Mutating a nanobody against an EthD domain-containing protein

The target, an EthD domain-containing protein from Pseudomonadota: MLKMTMLVRRLPSLDHDEFDRYWREAHGPLVTRLALPLRIRRYVQTTVDAGDPVQDALRQARGTLAVDFDGLGELWWDSLDDYRAVRSTPEGLAAVAEVTADERRFVDLSRSCLWFGIERPMIG

The starting binder, a nanobody of 119 residues: QVQLVESGGGLVQAGGTLKLSCAASGSIDDFFWRAWYRQAPGKQRELVASINPDDDTDYADSVKGRFTISKDNAENTLYLRMNSLKPEDTAVYYCKAFWIREDGLIRYWGQGTQVTVSS

A model of the two together, with the target as the first chain:
Amino acid sequence: MLKMTMLVRRLPSLDHDEFDRYWREAHGPLVTRLALPLRIRRYVQTTVDAGDPVQDALRQARGTLAVDFDGLGELWWDSLDDYRAVRSTPEGLAAVAEVTADERRFVDLSRSCLWFGIERPMIG
Amino acid sequence: QVQLVESGGGLVQAGGTLKLSCAASGSIDDFFWRAWYRQAPGKQRELVASINPDDDTDYADSVKGRFTISKDNAENTLYLRMNSLKPEDTAVYYCKAFWIREDGLIRYWGQGTQVTVSS
Repeated sequence: MLKMTMLVRRLPSLDHDEFDRYWREAHGPLVTRLALPLRIRRYVQTTVDAGDPVQDALRQARGTLAVDFDGLGELWWDSLDDYRAVRSTPEGLAAVAEVTADERRFVDLSRSCLWFGIERPMIG
Repeated sequence: QVQLVESGGGLVQAGGTLKLSCAASGSIDDFFWRAWYRQAPGKQRELVASINPDDDTDYADSVKGRFTISKDNAENTLYLRMNSLKPEDTAVYYCKAFWIREDGLIRYWGQGTQVTVSS
């Protein structure tokens, strides 16, 4: 399966609670409603828990950078061909446009990044 | 142009009940996210409860099962019913409404109402 991962940073005008509520309750259901014309097989949102003291202790013990992003979006397609096929139909094009327009309401795309990846299952 | 005004705060004994109200002074559409926040002395403001346009609710773990958020769109009023109050619930309570439209964020805050829970 093809996987796309997006590291998401919120628009500077939003606080974290506003970003989280909109992403979960407006954008998520929009993507879900459009999953068929978008050919999306799986969609997962992962938020950052900035207030977890166990996470803070782990970060300090490992010497990693402080988290400076708001979450990860992960999407799956059967193949790259299925991903490309979305743009070959009017329904697919309209769905892409709608999701893309909604994304700009809460995501700072200029400070976010995305990539296609190959999963290598190591456990499970 | 829109003002949110909280009421219903006060002094109550531990185990008691209060009902907070947040009335909007102008038109506020039913597609807004509505929420209650609180701030105890020396602490950061925290989300207590929220309700979305579809009436789905969410609660902070510390109040789950004790507090109930609700809204009356016809009266432009948001409510927080607080049962089994604890001294730790002592704070200024704020209501919030927000909407994210294509051209930006619309956000309103209330001025706050004091809730004091005596031990």

The site comprises target loop residues S13, L14 and D15 and helical residues D17, E18, R21, Y22, R24, E25, A26 and R105. Numbering runs sequentially along each chain, not by an antibody scheme. All structures and outcomes here are computed, with nothing measured in a lab. Every mutation is made in the binder, and each trial is compared with the parent, the best design up to that point.

1. How is the predicted favourability of binding affected by S to N at position 50 together with R to S at position 107? Result: It goes down sharply, and the parent stays. In the parent, S50 in CDR2 hydrogen-bonds to target R21, while R107 in CDR3 forms a salt bridge with target E18 and a hydrogen bond to the backbone of target S13. The variant cannot be placed reliably on the target. Serine lacks arginine's charge and reach, which is a plausible cause, but this trial cannot separate the two mutations.

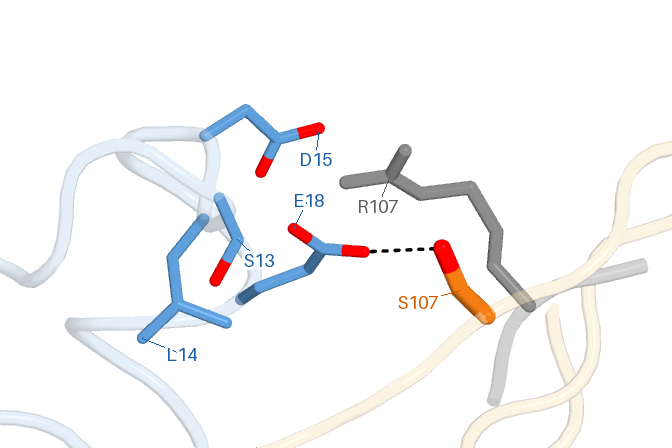
R to S at position 107 beside target S13, L14, D15 and E18, with the old side chain gray, the new one orange and target residues blue. Dashes in these pictures mark polar contacts in a single prediction; the text follows the consensus of the predictions, so the two can differ.

2. Could F to D at position 31 with D to W at position 58 cost the binder some of its predicted grip? Result: No, the modelled grip tightens, and this variant becomes the parent. Position 31 in CDR1 makes no lasting target contact with either side chain. In CDR2, D58 forms salt bridges with target R21 and R24, whereas W58 rests against R21. An aromatic ring can pair well with arginine, but the gain could come from either mutation.

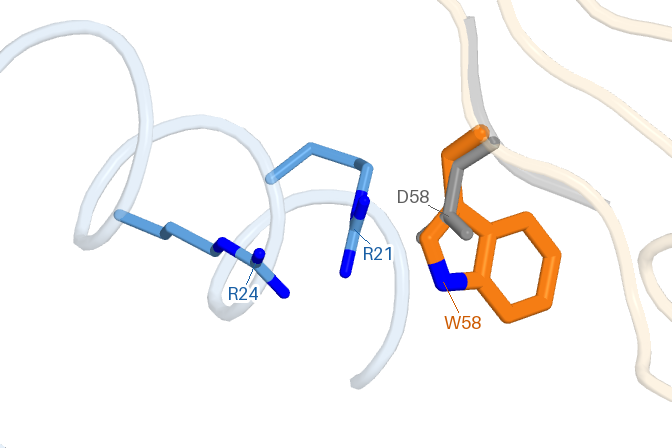
D to W at position 58, with target R21 and R24.

3. True or false: relative to the parent, S to D at position 50 is predicted to favor binding. Result: False; it is predicted to disfavor binding, and is not kept. S50 only grazes target R21 in this parent, while D50 packs against it and forms a salt bridge. Binder E102 also gains a salt bridge with target R105. Around target E25, however, binder W33 loses its hydrogen bond, N52 loses its packing, and D56 brings a like charge close. In this setting, the disturbance at E25 seems to outweigh the new charge pairs.

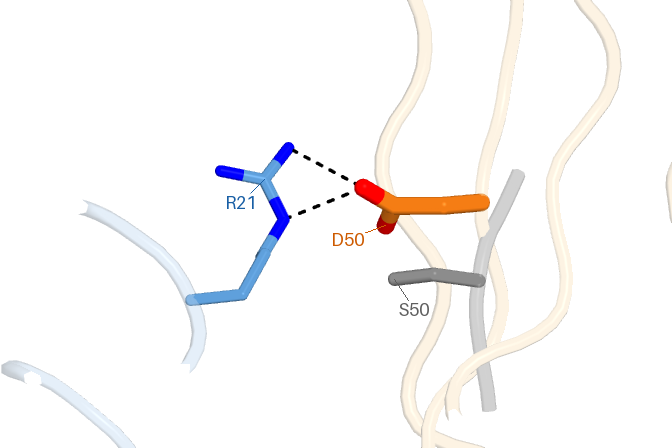
S to D at position 50, with target R21.

4. Describe the change in predicted affinity resulting from R to G at position 107. Result: Predicted affinity falls steeply, and the parent stays. Glycine has no side chain to reach target E18 or the S13 backbone, and no dependable binding arrangement emerges. Because this mutation comes alone, it shows that R107 matters, probably as an anchor at the acidic end of the site. Losing that anchor could also account for trial 1.

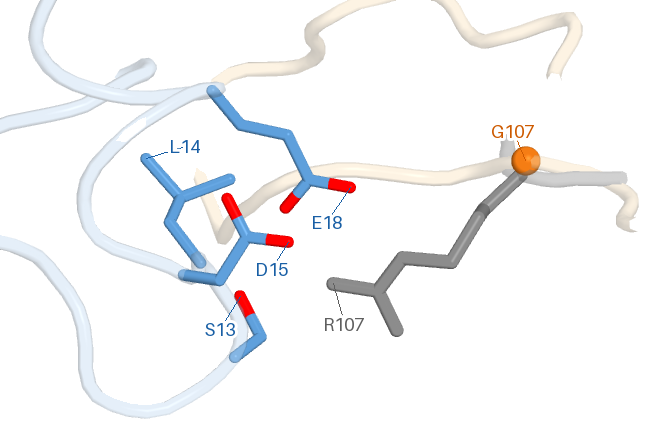
R to G at position 107, with the variant laid onto the parent's pose beside target S13, L14, D15 and E18.

5. What happens to the predicted favourability of binding with I to R at position 100 and L to S at position 105? Result: It drops a long way, and neither mutation is kept. In the parent's CDR3, I100 packs against target L14, Y22 and R105, and binder L105 against target L14 and E18. The variant finds no convincing position on the target. The pair swaps two hydrophobic side chains for polar ones and may put a positive charge beside target R105, so either change could be responsible.

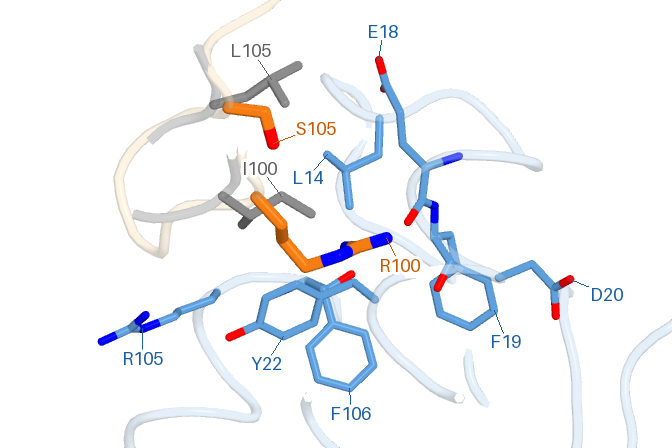
I to R at position 100 and L to S at position 105, laid onto the parent's pose with target residues including L14, E18, Y22 and R105.

6. Could W to F at position 33, F to M at position 98 and R to Y at position 101 weaken the predicted grip? Result: Yes, the modelled grip loosens greatly, and the parent stays. W33 in CDR1 lies against target R21, Y22, E25 and A26 and hydrogen-bonds to E25. In CDR3, F98 packs on target E18, and R101 only brushes target R105. The variant's placement is too uncertain to read new contacts. Phenylalanine lacks tryptophan's ring NH and some of its surface, making position 33 a suspect among the three.

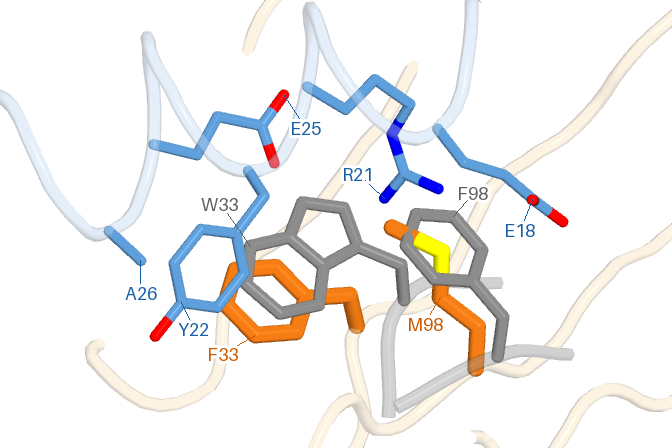
W to F at position 33 and F to M at position 98, with target E18, R21, Y22, E25 and A26.

7. True or false: K to N at position 96 with R to K at position 101 is expected to favor binding over the parent. Result: False; the pair is predicted to disfavor binding strongly, and is dropped. K96 in CDR3 forms salt bridges with target D15 and E18 and packs against E18, while R101 has only its glancing contact with target R105. No reliable complex is obtained. Neutralizing K96 is the likelier cause, since position 101 keeps its charge, though neither mutation is tested alone.

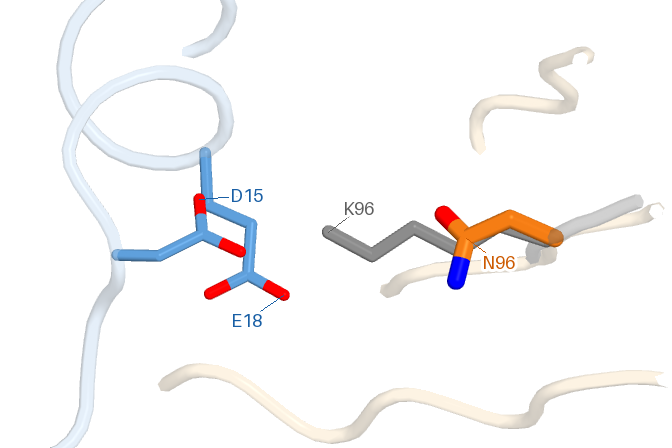
K to N at position 96, with the variant laid onto the parent's pose beside target D15 and E18.

8. Describe the change in predicted affinity resulting from D to S at position 56 and L to S at position 105. Result: Predicted affinity falls substantially, and the parent stays. Position 56 in CDR2 has no consistent target contact before or after. Binder L105 packs on target L14 and E18, but S105 merely skims S13 and L14. Binder F98 picks up packing on L14, while W33 loses its hydrogen bond to target E25 and its packing on A26. The contacts suggest that serine is too small to replace leucine, although a contribution from position 56 remains possible.

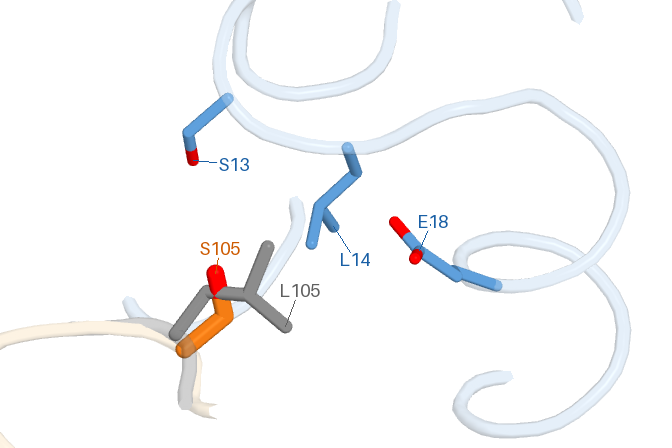
L to S at position 105, with target S13, L14 and E18.

9. How does W to K at position 99 affect the predicted favourability of binding? Result: It goes up, and K99 is carried into the new parent. Neither tryptophan nor lysine at this CDR3 position keeps a contact with the target, so the contacts do not explain the gain. An indirect effect on loop shape or overall charge is possible.

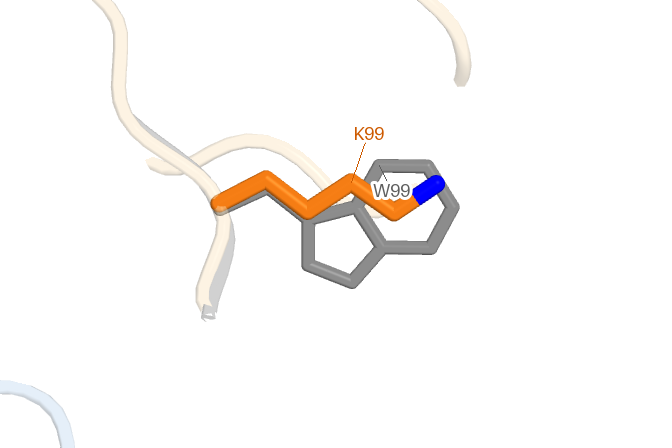
W to K at position 99, with no target residue close enough to be drawn.

10. Could W to L at position 33, K to Y at position 96 and I to W at position 100 cost the binder some predicted grip? Result: Yes, the modelled grip loosens severely, and the parent stays. The variant has no trustworthy placement. Leucine cannot supply W33's hydrogen bond to target E25, tyrosine cannot reproduce K96's salt bridges with target D15 and E18, and tryptophan may crowd the space I100 fills among target L14, Y22 and R105. The loss cannot be assigned to any one of them.

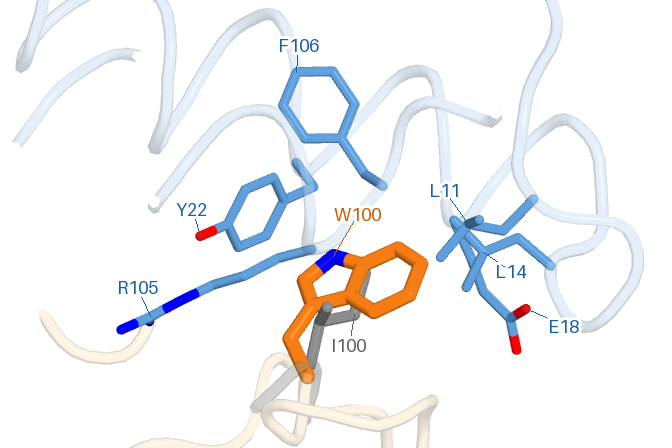
I to W at position 100, laid onto the parent's pose with target residues including L14, Y22 and R105.

11. True or false: S to D at position 50, W to D at position 58 and R to G at position 101 are together predicted to favor binding. Result: True, and all three enter the new parent. D50 turns a faint contact with target R21 into packing and a salt bridge. D58 trades tryptophan's packing on R21 for salt bridges with target R21 and R24. Both aspartates sit near the like charge of target E25, yet binder W33 keeps its hydrogen bond there. G101, like R101, scarcely meets target R105, though removing the arginine may ease repulsion. No single mutation can take the credit, and comparison with trial 3 suggests that the value of D50 depends on the rest of the binder.

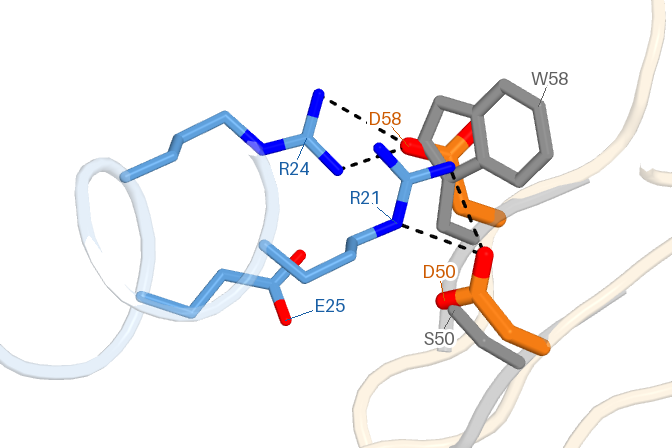
W to D at position 58 and S to D at position 50, with target R21, R24 and E25.

12. Describe the change in predicted affinity resulting from W to I at position 33, I to R at position 100 and L to W at position 105. Result: Predicted affinity falls markedly, and none is kept. Of W33's contacts, I33 retains only packing on target R21. R100 still packs on target Y22 and R105, but leaves L14 and brings like charges together at R105. Binder W105 keeps target L14, exchanges E18 for Y22 and hydrogen-bonds to the backbone of target R105. Binder D50 also stops packing on R21. The new contacts, and less like-charge crowding at target E25, apparently fail to repay these losses.

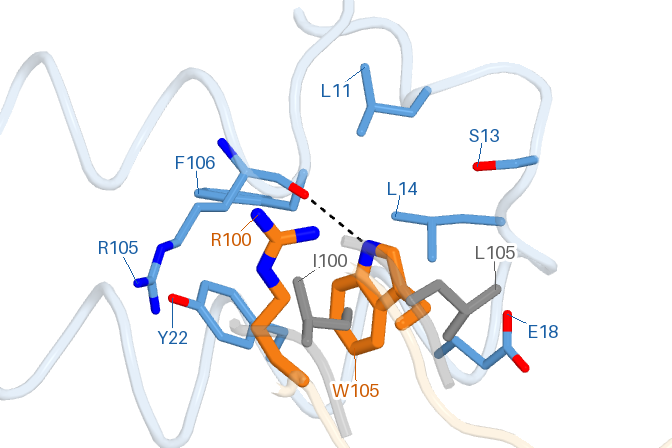
L to W at position 105 and I to R at position 100, with target residues including L14, E18, Y22 and R105.

13. How is the predicted favourability of binding affected by W to D at position 33 with I to L at position 100? Result: It goes down sharply, and the parent stays. The binder shifts on the target. D33 offers a salt bridge with target R21 in place of tryptophan's broad packing and hydrogen bond. L100 leaves target L14 and R105 to lie against Y22, E25 and A26, where W33 sits in the parent. Binder D31 now bonds with R21 and K96 with target D17, but D50 loses R21 and framework Y37 loses its packing on D17. New salt bridges seem a poor substitute for the original fit, whichever mutation drives the shift.

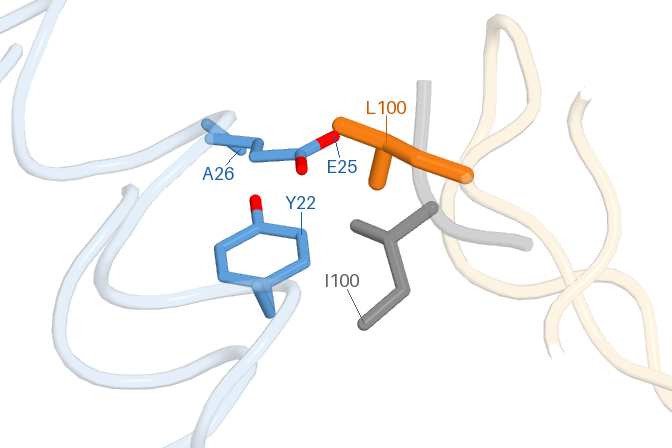
I to L at position 100, with the old binder laid onto the new pose beside target Y22, E25 and A26.

14. Could W to N at position 33, D to Y at position 58 and R to K at position 107 reduce the predicted grip? Result: Yes, the modelled grip loosens greatly, and all three are dropped. N33 makes only slight contact with target R21 and E25, and Y58 gives up the salt bridges with R21 and R24 without a lasting replacement. K107 packs on target E18 and pairs with both D15 and E18, but loses the hydrogen bond to the S13 backbone. Binder F98 gains packing on R21, and D56 replaces D50 near target E25. With so much lost at positions 33 and 58, whether lysine alone would serve at 107 stays open.

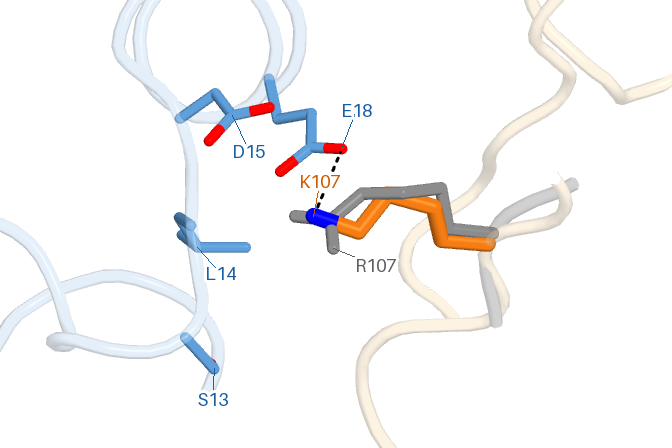
R to K at position 107, with target S13, L14, D15 and E18.

15. True or false: relative to the parent, L to I at position 105 is predicted to favor binding. Result: False; predicted binding is essentially unaffected, and the parent stays. Binder I105 packs against target L14 and E18 just as leucine does. This spot appears to accept either shape of a medium-sized hydrophobic side chain.

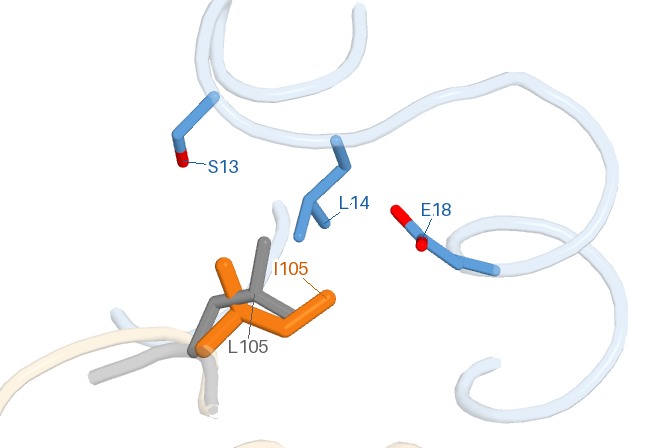
L to I at position 105, with target S13, L14 and E18.

The best design overall is the one from trial 11, with a confidently modelled interface and predicted binding far better than the start's. It carries F to D at position 31, S to D at position 50, W to K at position 99 and R to G at position 101, while position 58 is back to its original D.

Its sequence: QVQLVESGGGLVQAGGTLKLSCAASGSIDDDFWRAWYRQAPGKQRELVADINPDDDTDYADSVKGRFTISKDNAENTLYLRMNSLKPEDTAVYYCKAFKIGEDGLIRYWGQGTQVTVSS

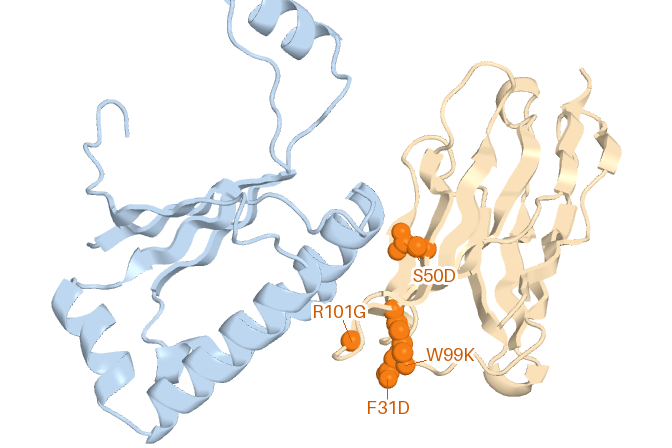
The whole final complex, with the target pale blue, the binder pale orange and the side chains that differ from the start as orange spheres.

For this target, the predictions favor charges matched to each end of the site, with hydrophobic packing between. Binder K96 and R107 supply positive charge to the acidic patch at target D15 and E18, and R107 has the clearest individual support. Binder D50 and D58 face the basic patch at target R21 and R24, although D50 is unfavorable when introduced alone beside W58, and W58 itself appears in an improved design. Binder E102 pairs with target R105, Y37 hydrogen-bonds to target D17, and N52 to target E25.

For packing, the predictions favor binder W33 across target R21, Y22, E25 and A26, I100 against target L14, Y22 and R105, F98 against target E18, and leucine or isoleucine at binder position 105. Every variant replacing W33, K96 or I100 fares far worse, though always with other mutations present. The changes to avoid, on these predictions, are shrinking position 33, removing the positive charge at 96 or 107, putting polar or much bulkier side chains at 100 or 105, and adding salt bridges at the expense of the packing and hydrogen bond at target E25.